# Tuning a nanobody against a bacterial transcriptional regulator

The starting design is a nanobody that sits edge-on against a putative bacterial two-component transcriptional regulator, with CDR2 making most of the contact. All structures and effects on binding described here come from a prediction model, not from laboratory tests.

Target sequence: MGGVVFDTRHGRATVDGVPVDLTSQEVAVLSYLIHNTGRLISRTELSEHIYEYDGDRDSNTIAVFINRLRKKLGPDLIQTVRGRGYMIDAA

Starting nanobody: QVQLVESGGGLVQAGGSLRLSCAASGSTSSIKFMGWYRQAPGKQRELVAAIINGYLTFYADSVKGRFTLSRDNAKNTVYLQMNSLKPEDTAVYYCNVRSGGDYWGQGTQVTVSS

A model of the two together, with the target as the first chain:
């Protein structure tokens, strides 16, 4: 079991077996992208998901959550698609 | 294409264990996703566990801590070890592999009694 392991319930991941804590917003973003693997998800769609999950106005700063996920879990985890959004590519 | 051979399903009592396997063959040089979905009668298919892009492993909330996904890269085979099985785990389990295309196994029945 190498690389990144993600468990949605307790906001925990491991990177090469080492625990990494994720915030509720980070869990929500990552979980949504994983469940929609291969689909481009706009910032608006992600923001609406985060707002519903947490209710915080900070849901408007999706790029911050994406950058935090990349710093915590790896730079290649989530792809930015030029112009409009993010995805986990599996095609 | 890609051909998938699934095995390991069956009937087991609650608390028991099963190990599913899914071997991919054919045009497998760019596998980007190997994982398991399940579908109980009358319910939508749900993602259970997957290895994504060779390094990201995901577990659904309903199975974490009980199921372990592993991969044998030399054999292009993914295994789902299912422990502490519950009647709620009863479903048809489908292997899904994405490698330039989207390929599905025929499904294997898992039935957890008691």
């Amino acid at each position: 079991m190498g690389g990144v392991v993600f468990d949605t319930r307790h906001g925990r991941a491991t990177v090469d077996g080492v625990p990494v804590d994720l915030t509720s917003q980070e869990v929500a973003v990552l979980s949504y992208l994983i469940h929609n693997t291969g689909r481009l998800i706009s910032r608006t769609e992600l923001s609406e998901h985060i707002y519903e999950y947490d209710g915080d106005r900070d849901s408007n700063t999706i790029a911050v959550f994406i950058n935090r996920l990349r710093k915590k879990l790896g730079p290649d985890l989530i792809q930015t698609v030029r112009g409009r959004g993010y995805m986990i590519d599996a095609a | 294409q890609v051909q998938l051979v699934e095995s390991g399903g069956g009937l087991v009592q609650a608390g028991g264990s099963l190990r599913l396997s899914c071997a991919a063959s054919g045009s497998t040089s760019s596998i980007k996703f190997m994982g398991w979905y399940r579908q109980a009668p009358g319910k939508q298919r749900e993602l259970v566990a997957a290895i994504i892009n060779g390094y990201l492993t995901f577990y659904a909330d309903s199975v974490k801590g009980r199921f372990t996904l592993s991969r044998d890269n030399a054999k292009n085979t993914v295994y789902l070890q299912m422990n502490s099985l519950k009647p709620e785990d009863t479903a048809v389990y489908y292997c899904n592999v994405r490698s330039g295309g989207d390929y599905w196994g025929q499904g294997t029945q898992v039935t957890v009694s008691s």

Numbering runs sequentially along each chain, without an antibody scheme. Binder residues Y55, T57 and Y59 pair their backbones with the target strand at V4 and F6, while L56 and F58 cover a hydrophobic patch including target V4, F6, I34 and L77. Binder K32, F33 and N53 meet the target's C-terminal tail, and R98 in CDR3 reaches target T37. This design is the first baseline.

## Trial 1: K32R/F58Y

The K32R/F58Y variant is predicted to bind far worse. In the baseline, K32 holds the target's A90 and A91, and F58 nestles against its F6, I34 and H35. The variant has no reliable pose. A hydroxyl may be unwelcome in that largely nonpolar site, but the two substitutions cannot be separated.

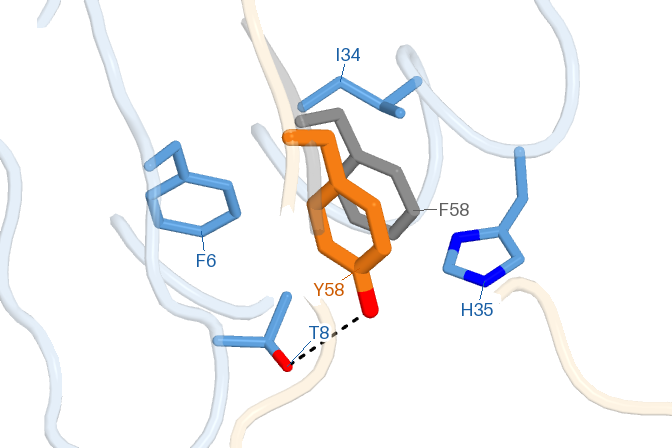
F58Y near target F6, T8, I34 and H35, with the old side chain gray, the new one orange and target residues blue. Dashes in these pictures mark polar contacts in a single prediction; a bond that most other predictions lack is treated as absent in the text.

## Trial 2: Y55L

With Y55L, predicted binding is about unchanged, so the baseline stays. Leucine in this CDR2 position keeps the backbone bond to target V4 and contact with L77, but loses tyrosine's hydrogen bonds to the D76 and L77 backbone. Hydrophobic bulk may matter more here than those bonds.

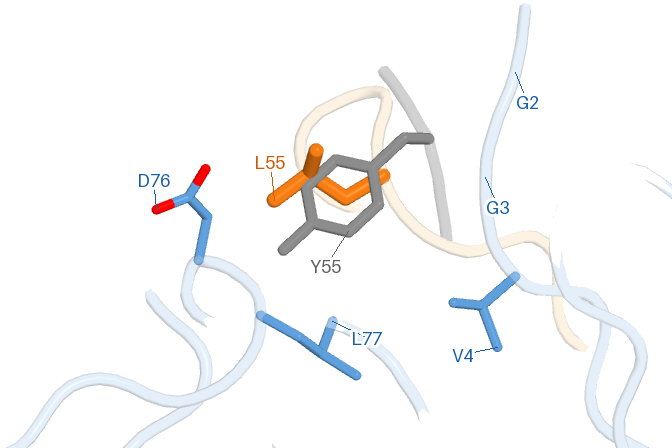
Y55L near target V4, D76 and L77.

## Trial 3: L56Y

Carrying L56Y, the binder is expected to bind less readily. Leucine fits among target V4, I34 and L77, whereas the tyrosine variant cannot be placed with confidence. The larger ring probably crowds the patch.

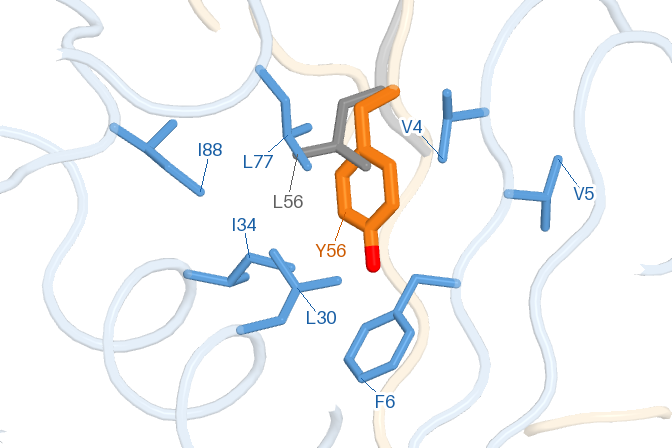
L56Y laid onto the earlier design's pose, near target V4, F6, I34 and L77.

## Trial 4: N53R

The N53R variant is predicted to bind better and becomes the baseline. Asparagine hydrogen-bonds to the backbone of target D89. Arginine keeps that link, adds one to the D76 backbone and lies against I88. Its reach appears to bridge two target loops, outweighing lost contacts such as binder L56 with target I34.

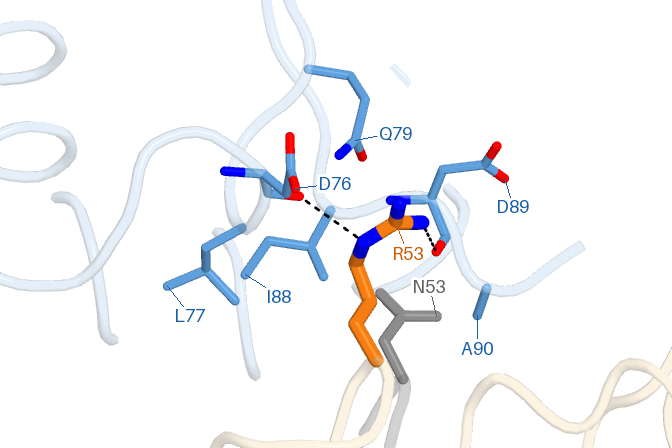
N53R near target D76, I88 and D89.

## Trial 5: F58M

With F58M, computed binding deteriorates sharply. The CDR2 ring that meets target F6, I34 and H35 gives way to a flexible chain, and no dependable pose emerges. Methionine is also hydrophobic, so the site seems to need phenylalanine's flat, rigid shape.

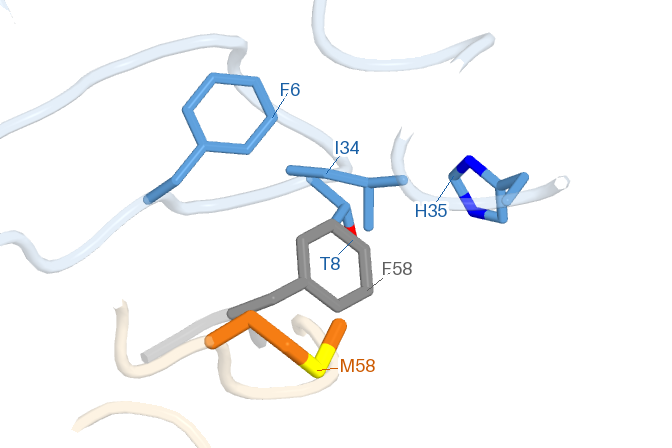
F58M near target F6, I34 and H35.

## Trial 6: F33M

F33M leaves the binder less ready to bind in the model. In the current baseline, F33 in CDR1 rests against target T37. Methionine touches A90 instead, and binder R53 loses contact with target I88. The ring may help hold neighboring side chains in place.

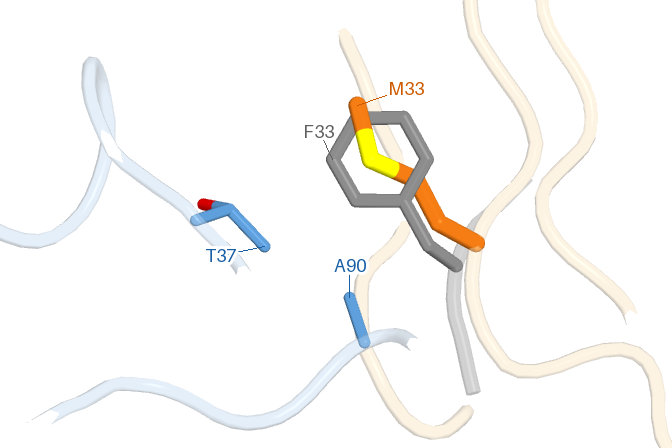
F33M near target T37 and A90.

## Trial 7: K32Y

The K32Y variant is predicted to bind worse. Lysine in CDR1 lies along target A90 and A91, hydrogen-bonding to the latter's backbone. Tyrosine contacts T37, D89 and A90 and hydrogen-bonds to D89, while binder R53 trades target I88 for A91. The new contacts apparently do not repay the loss of the old arrangement.

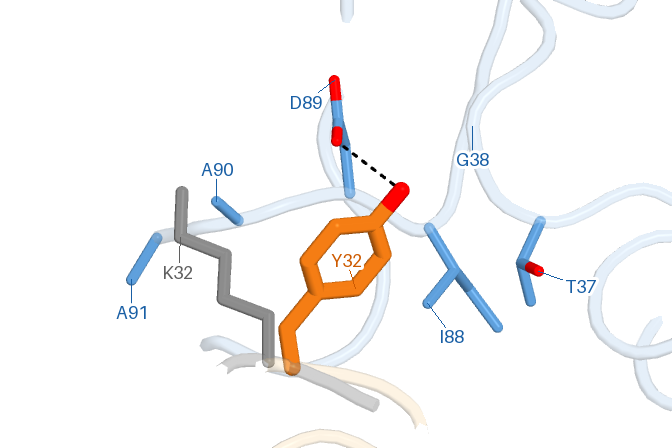
K32Y near target T37, D89, A90 and A91.

## Trial 8: L56Y

When L56Y is tried on the baseline containing R53, predicted binding falls steeply. Leucine here touches target V4 and L77, and tyrosine again leaves the pose uncertain. The same direction in both backgrounds suggests limited room.

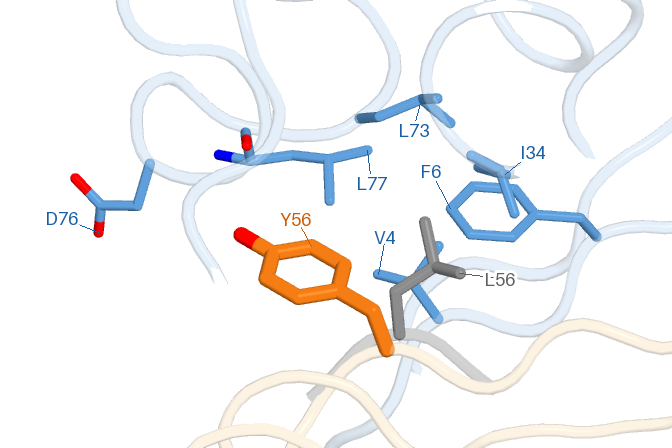
L56Y near target V4, F6, I34 and L77.

## Trial 9: R53T

With R53T, the binder is expected to bind less readily. Threonine only grazes target I88 and D89, giving up arginine's bonds to the D76 and D89 backbone. Binder Y55 also loses its packing against target V4. A short side chain seems unable to span this gap.

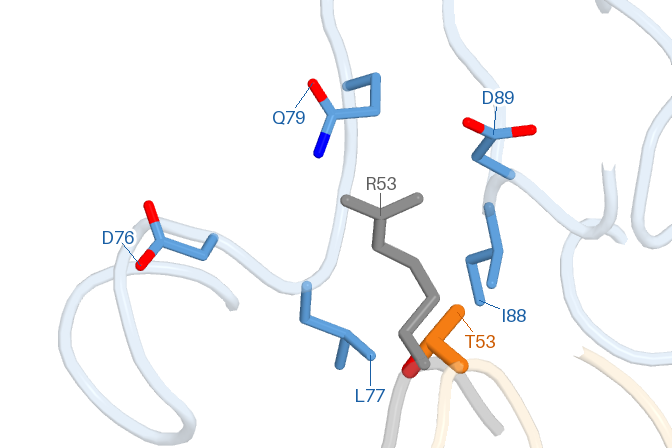
R53T near target D76, I88 and D89.

## Trial 10: I52V/T57E

The I52V/T57E variant is predicted to bind better, and both substitutions enter the baseline. Valine keeps isoleucine's contact with target I34 and adds I88. Glutamate preserves threonine's backbone pairing with target V4 and F6 and adds contact with M1 and V5.

Nearby, binder I51 also meets target M1, and binder Y55 exchanges its bonds to the target's V4 and L77 backbone for one to L73. Wider coverage of the target's N-terminus may help, but neither substitution can be credited alone.

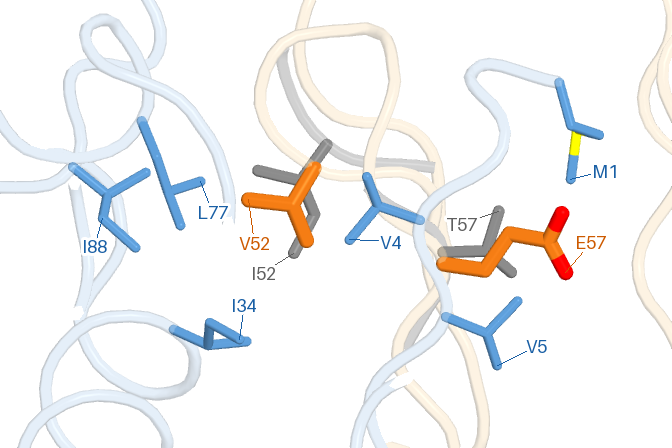
I52V/T57E near target M1, V4, V5, I34 and I88.

## Trial 11: R98S

With R98S, modelled binding drops heavily. Arginine reaches from CDR3 to hydrogen-bond with the backbone of target T37, and the serine variant yields no trustworthy pose. Serine is probably too short to support this edge of the interface.

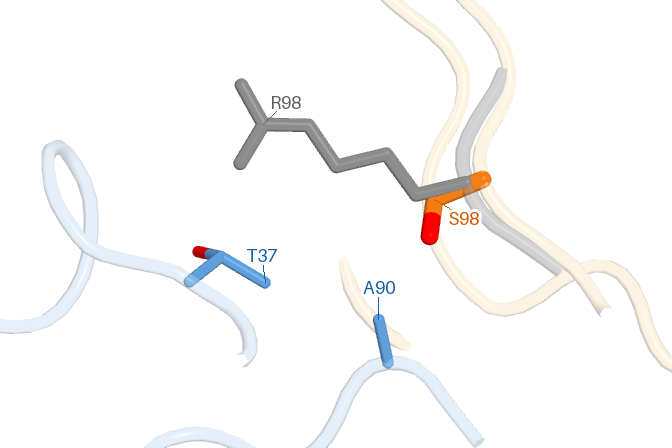
R98S laid onto the earlier design's pose, near target T37 and A90.

## Trial 12: R53G/R98Q

Carrying R53G/R98Q, the binder is expected to bind far less readily. Glycine loses the bonds to target D76 and D89 and scarcely reaches L77 and I88. Glutamine touches target A90 instead of bonding to T37. A new salt bridge from binder K32 to target D89 does not compensate. The loss at 53 fits the threonine result, though either substitution could contribute.

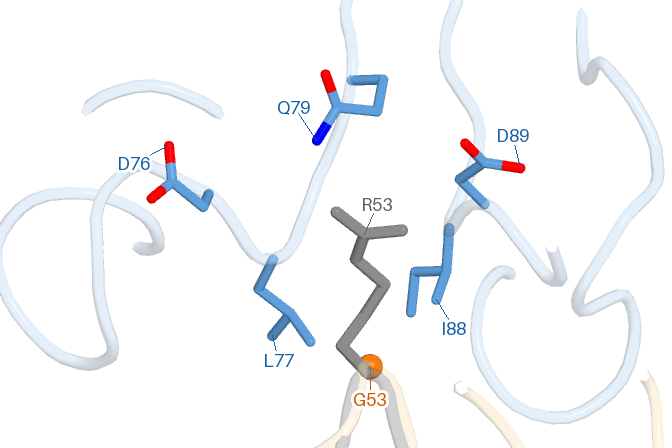
R53G near target D76, L77, I88 and D89.

## Trial 13: R98K

The R98K variant is predicted to bind better and becomes the baseline. Lysine gives up arginine's hydrogen bond but lies against target T37 and A90. Binder G100 gains a backbone bond to target A90, while binder V52 loses target I34. A long, positive but slimmer side chain may let CDR3 settle against the target's tail.

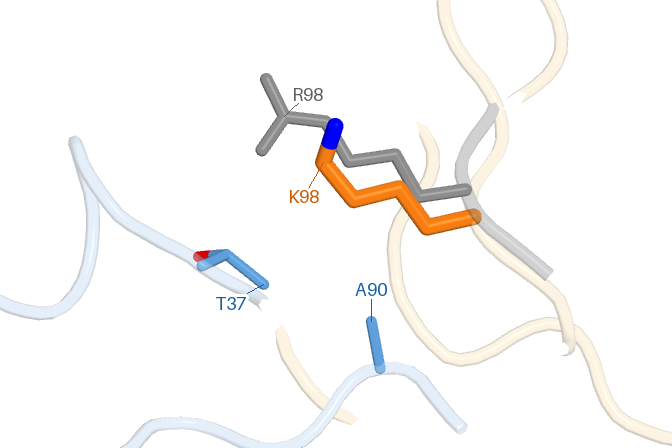
R98K near target T37 and A90.

## Trial 14: Y55G/E57I

With Y55G/E57I, predicted binding deteriorates greatly. In the baseline, Y55 covers target G2, V4 and L77 and bonds to the L73 backbone, while E57 pairs with the target strand and touches M1 and V5. The variant has no convincing pose. Removing the ring is a plausible cause, but isoleucine's share is unknown.

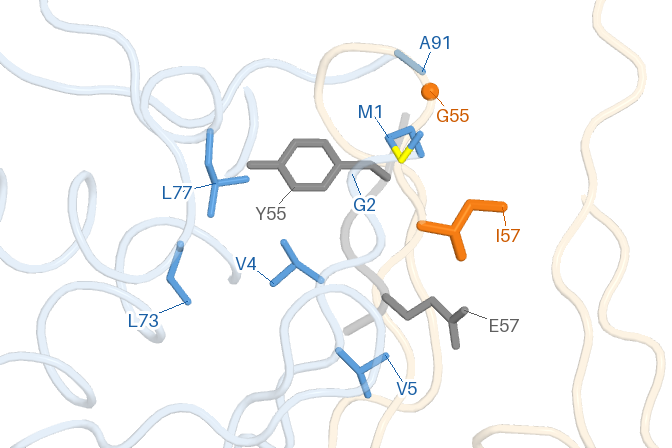
Y55G/E57I near target M1, V4, V5, L73 and L77.

## Trial 15: S30G

With S30G, the binder is expected to bind much as before, and the baseline stays. Neither serine nor glycine at this CDR1 position makes lasting contact with the target, which fits the neutral result.

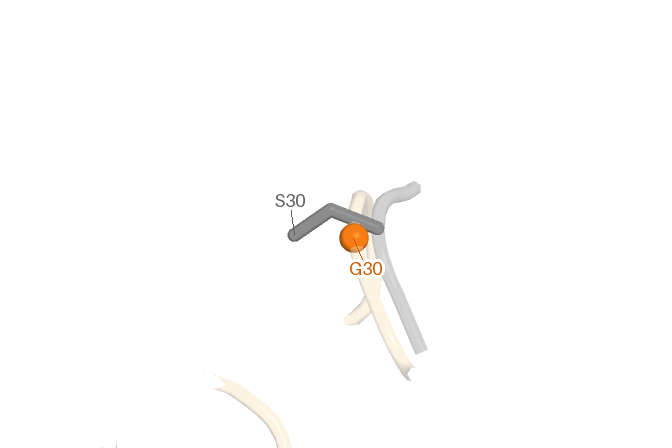
S30G, with no target residue close enough to be drawn.

## Trial 16: Y55N

The Y55N variant is predicted to bind far worse. Asparagine touches target G2 and forms a backbone bond with V4, but loses tyrosine's packing with V4 and L77 and its bond to L73. Binder R71 also loses target M1. Since leucine was tolerated in an earlier background, the missing hydrophobic surface is a likely cause.

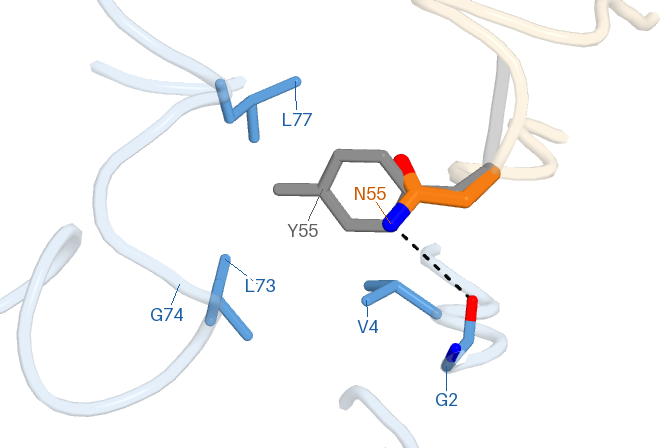
Y55N near target G2, V4, L73 and L77.

## The resulting design

The best design carries I52V/N53R/T57E/R98K. It has a confidently modelled interface and is predicted to bind far better than the start.

Final nanobody: QVQLVESGGGLVQAGGSLRLSCAASGSTSSIKFMGWYRQAPGKQRELVAAIVRGYLEFYADSVKGRFTLSRDNAKNTVYLQMNSLKPEDTAVYYCNVKSGGDYWGQGTQVTVSS

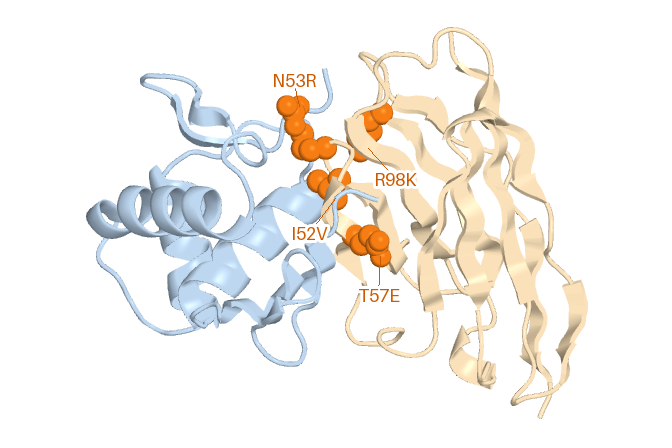
The final complex, with the target pale blue, the binder pale orange and side chains that differ from the start as orange spheres.

## What this target wants

The predictions favor a CDR2 whose backbone at 57 and 59 pairs with the target's V4–F6 strand, flanked by well-fitted hydrophobic side chains. That means phenylalanine at 58, leucine at 56, and a sizeable residue at 55, such as tyrosine or leucine. V52 and E57 are favored as a pair.

Around the target's tail, the model prefers long, positive side chains on the binder: arginine at 53 to bridge target D76 and D89, and lysine at 98 against target T37 and A90. Binder K32 and F33 are best retained, while position 30 appears to matter little.

The predictions argue against short side chains at 53 and 98, a small polar one at 55, tyrosine at 32 or 56, and methionine in place of the rings at 33 and 58.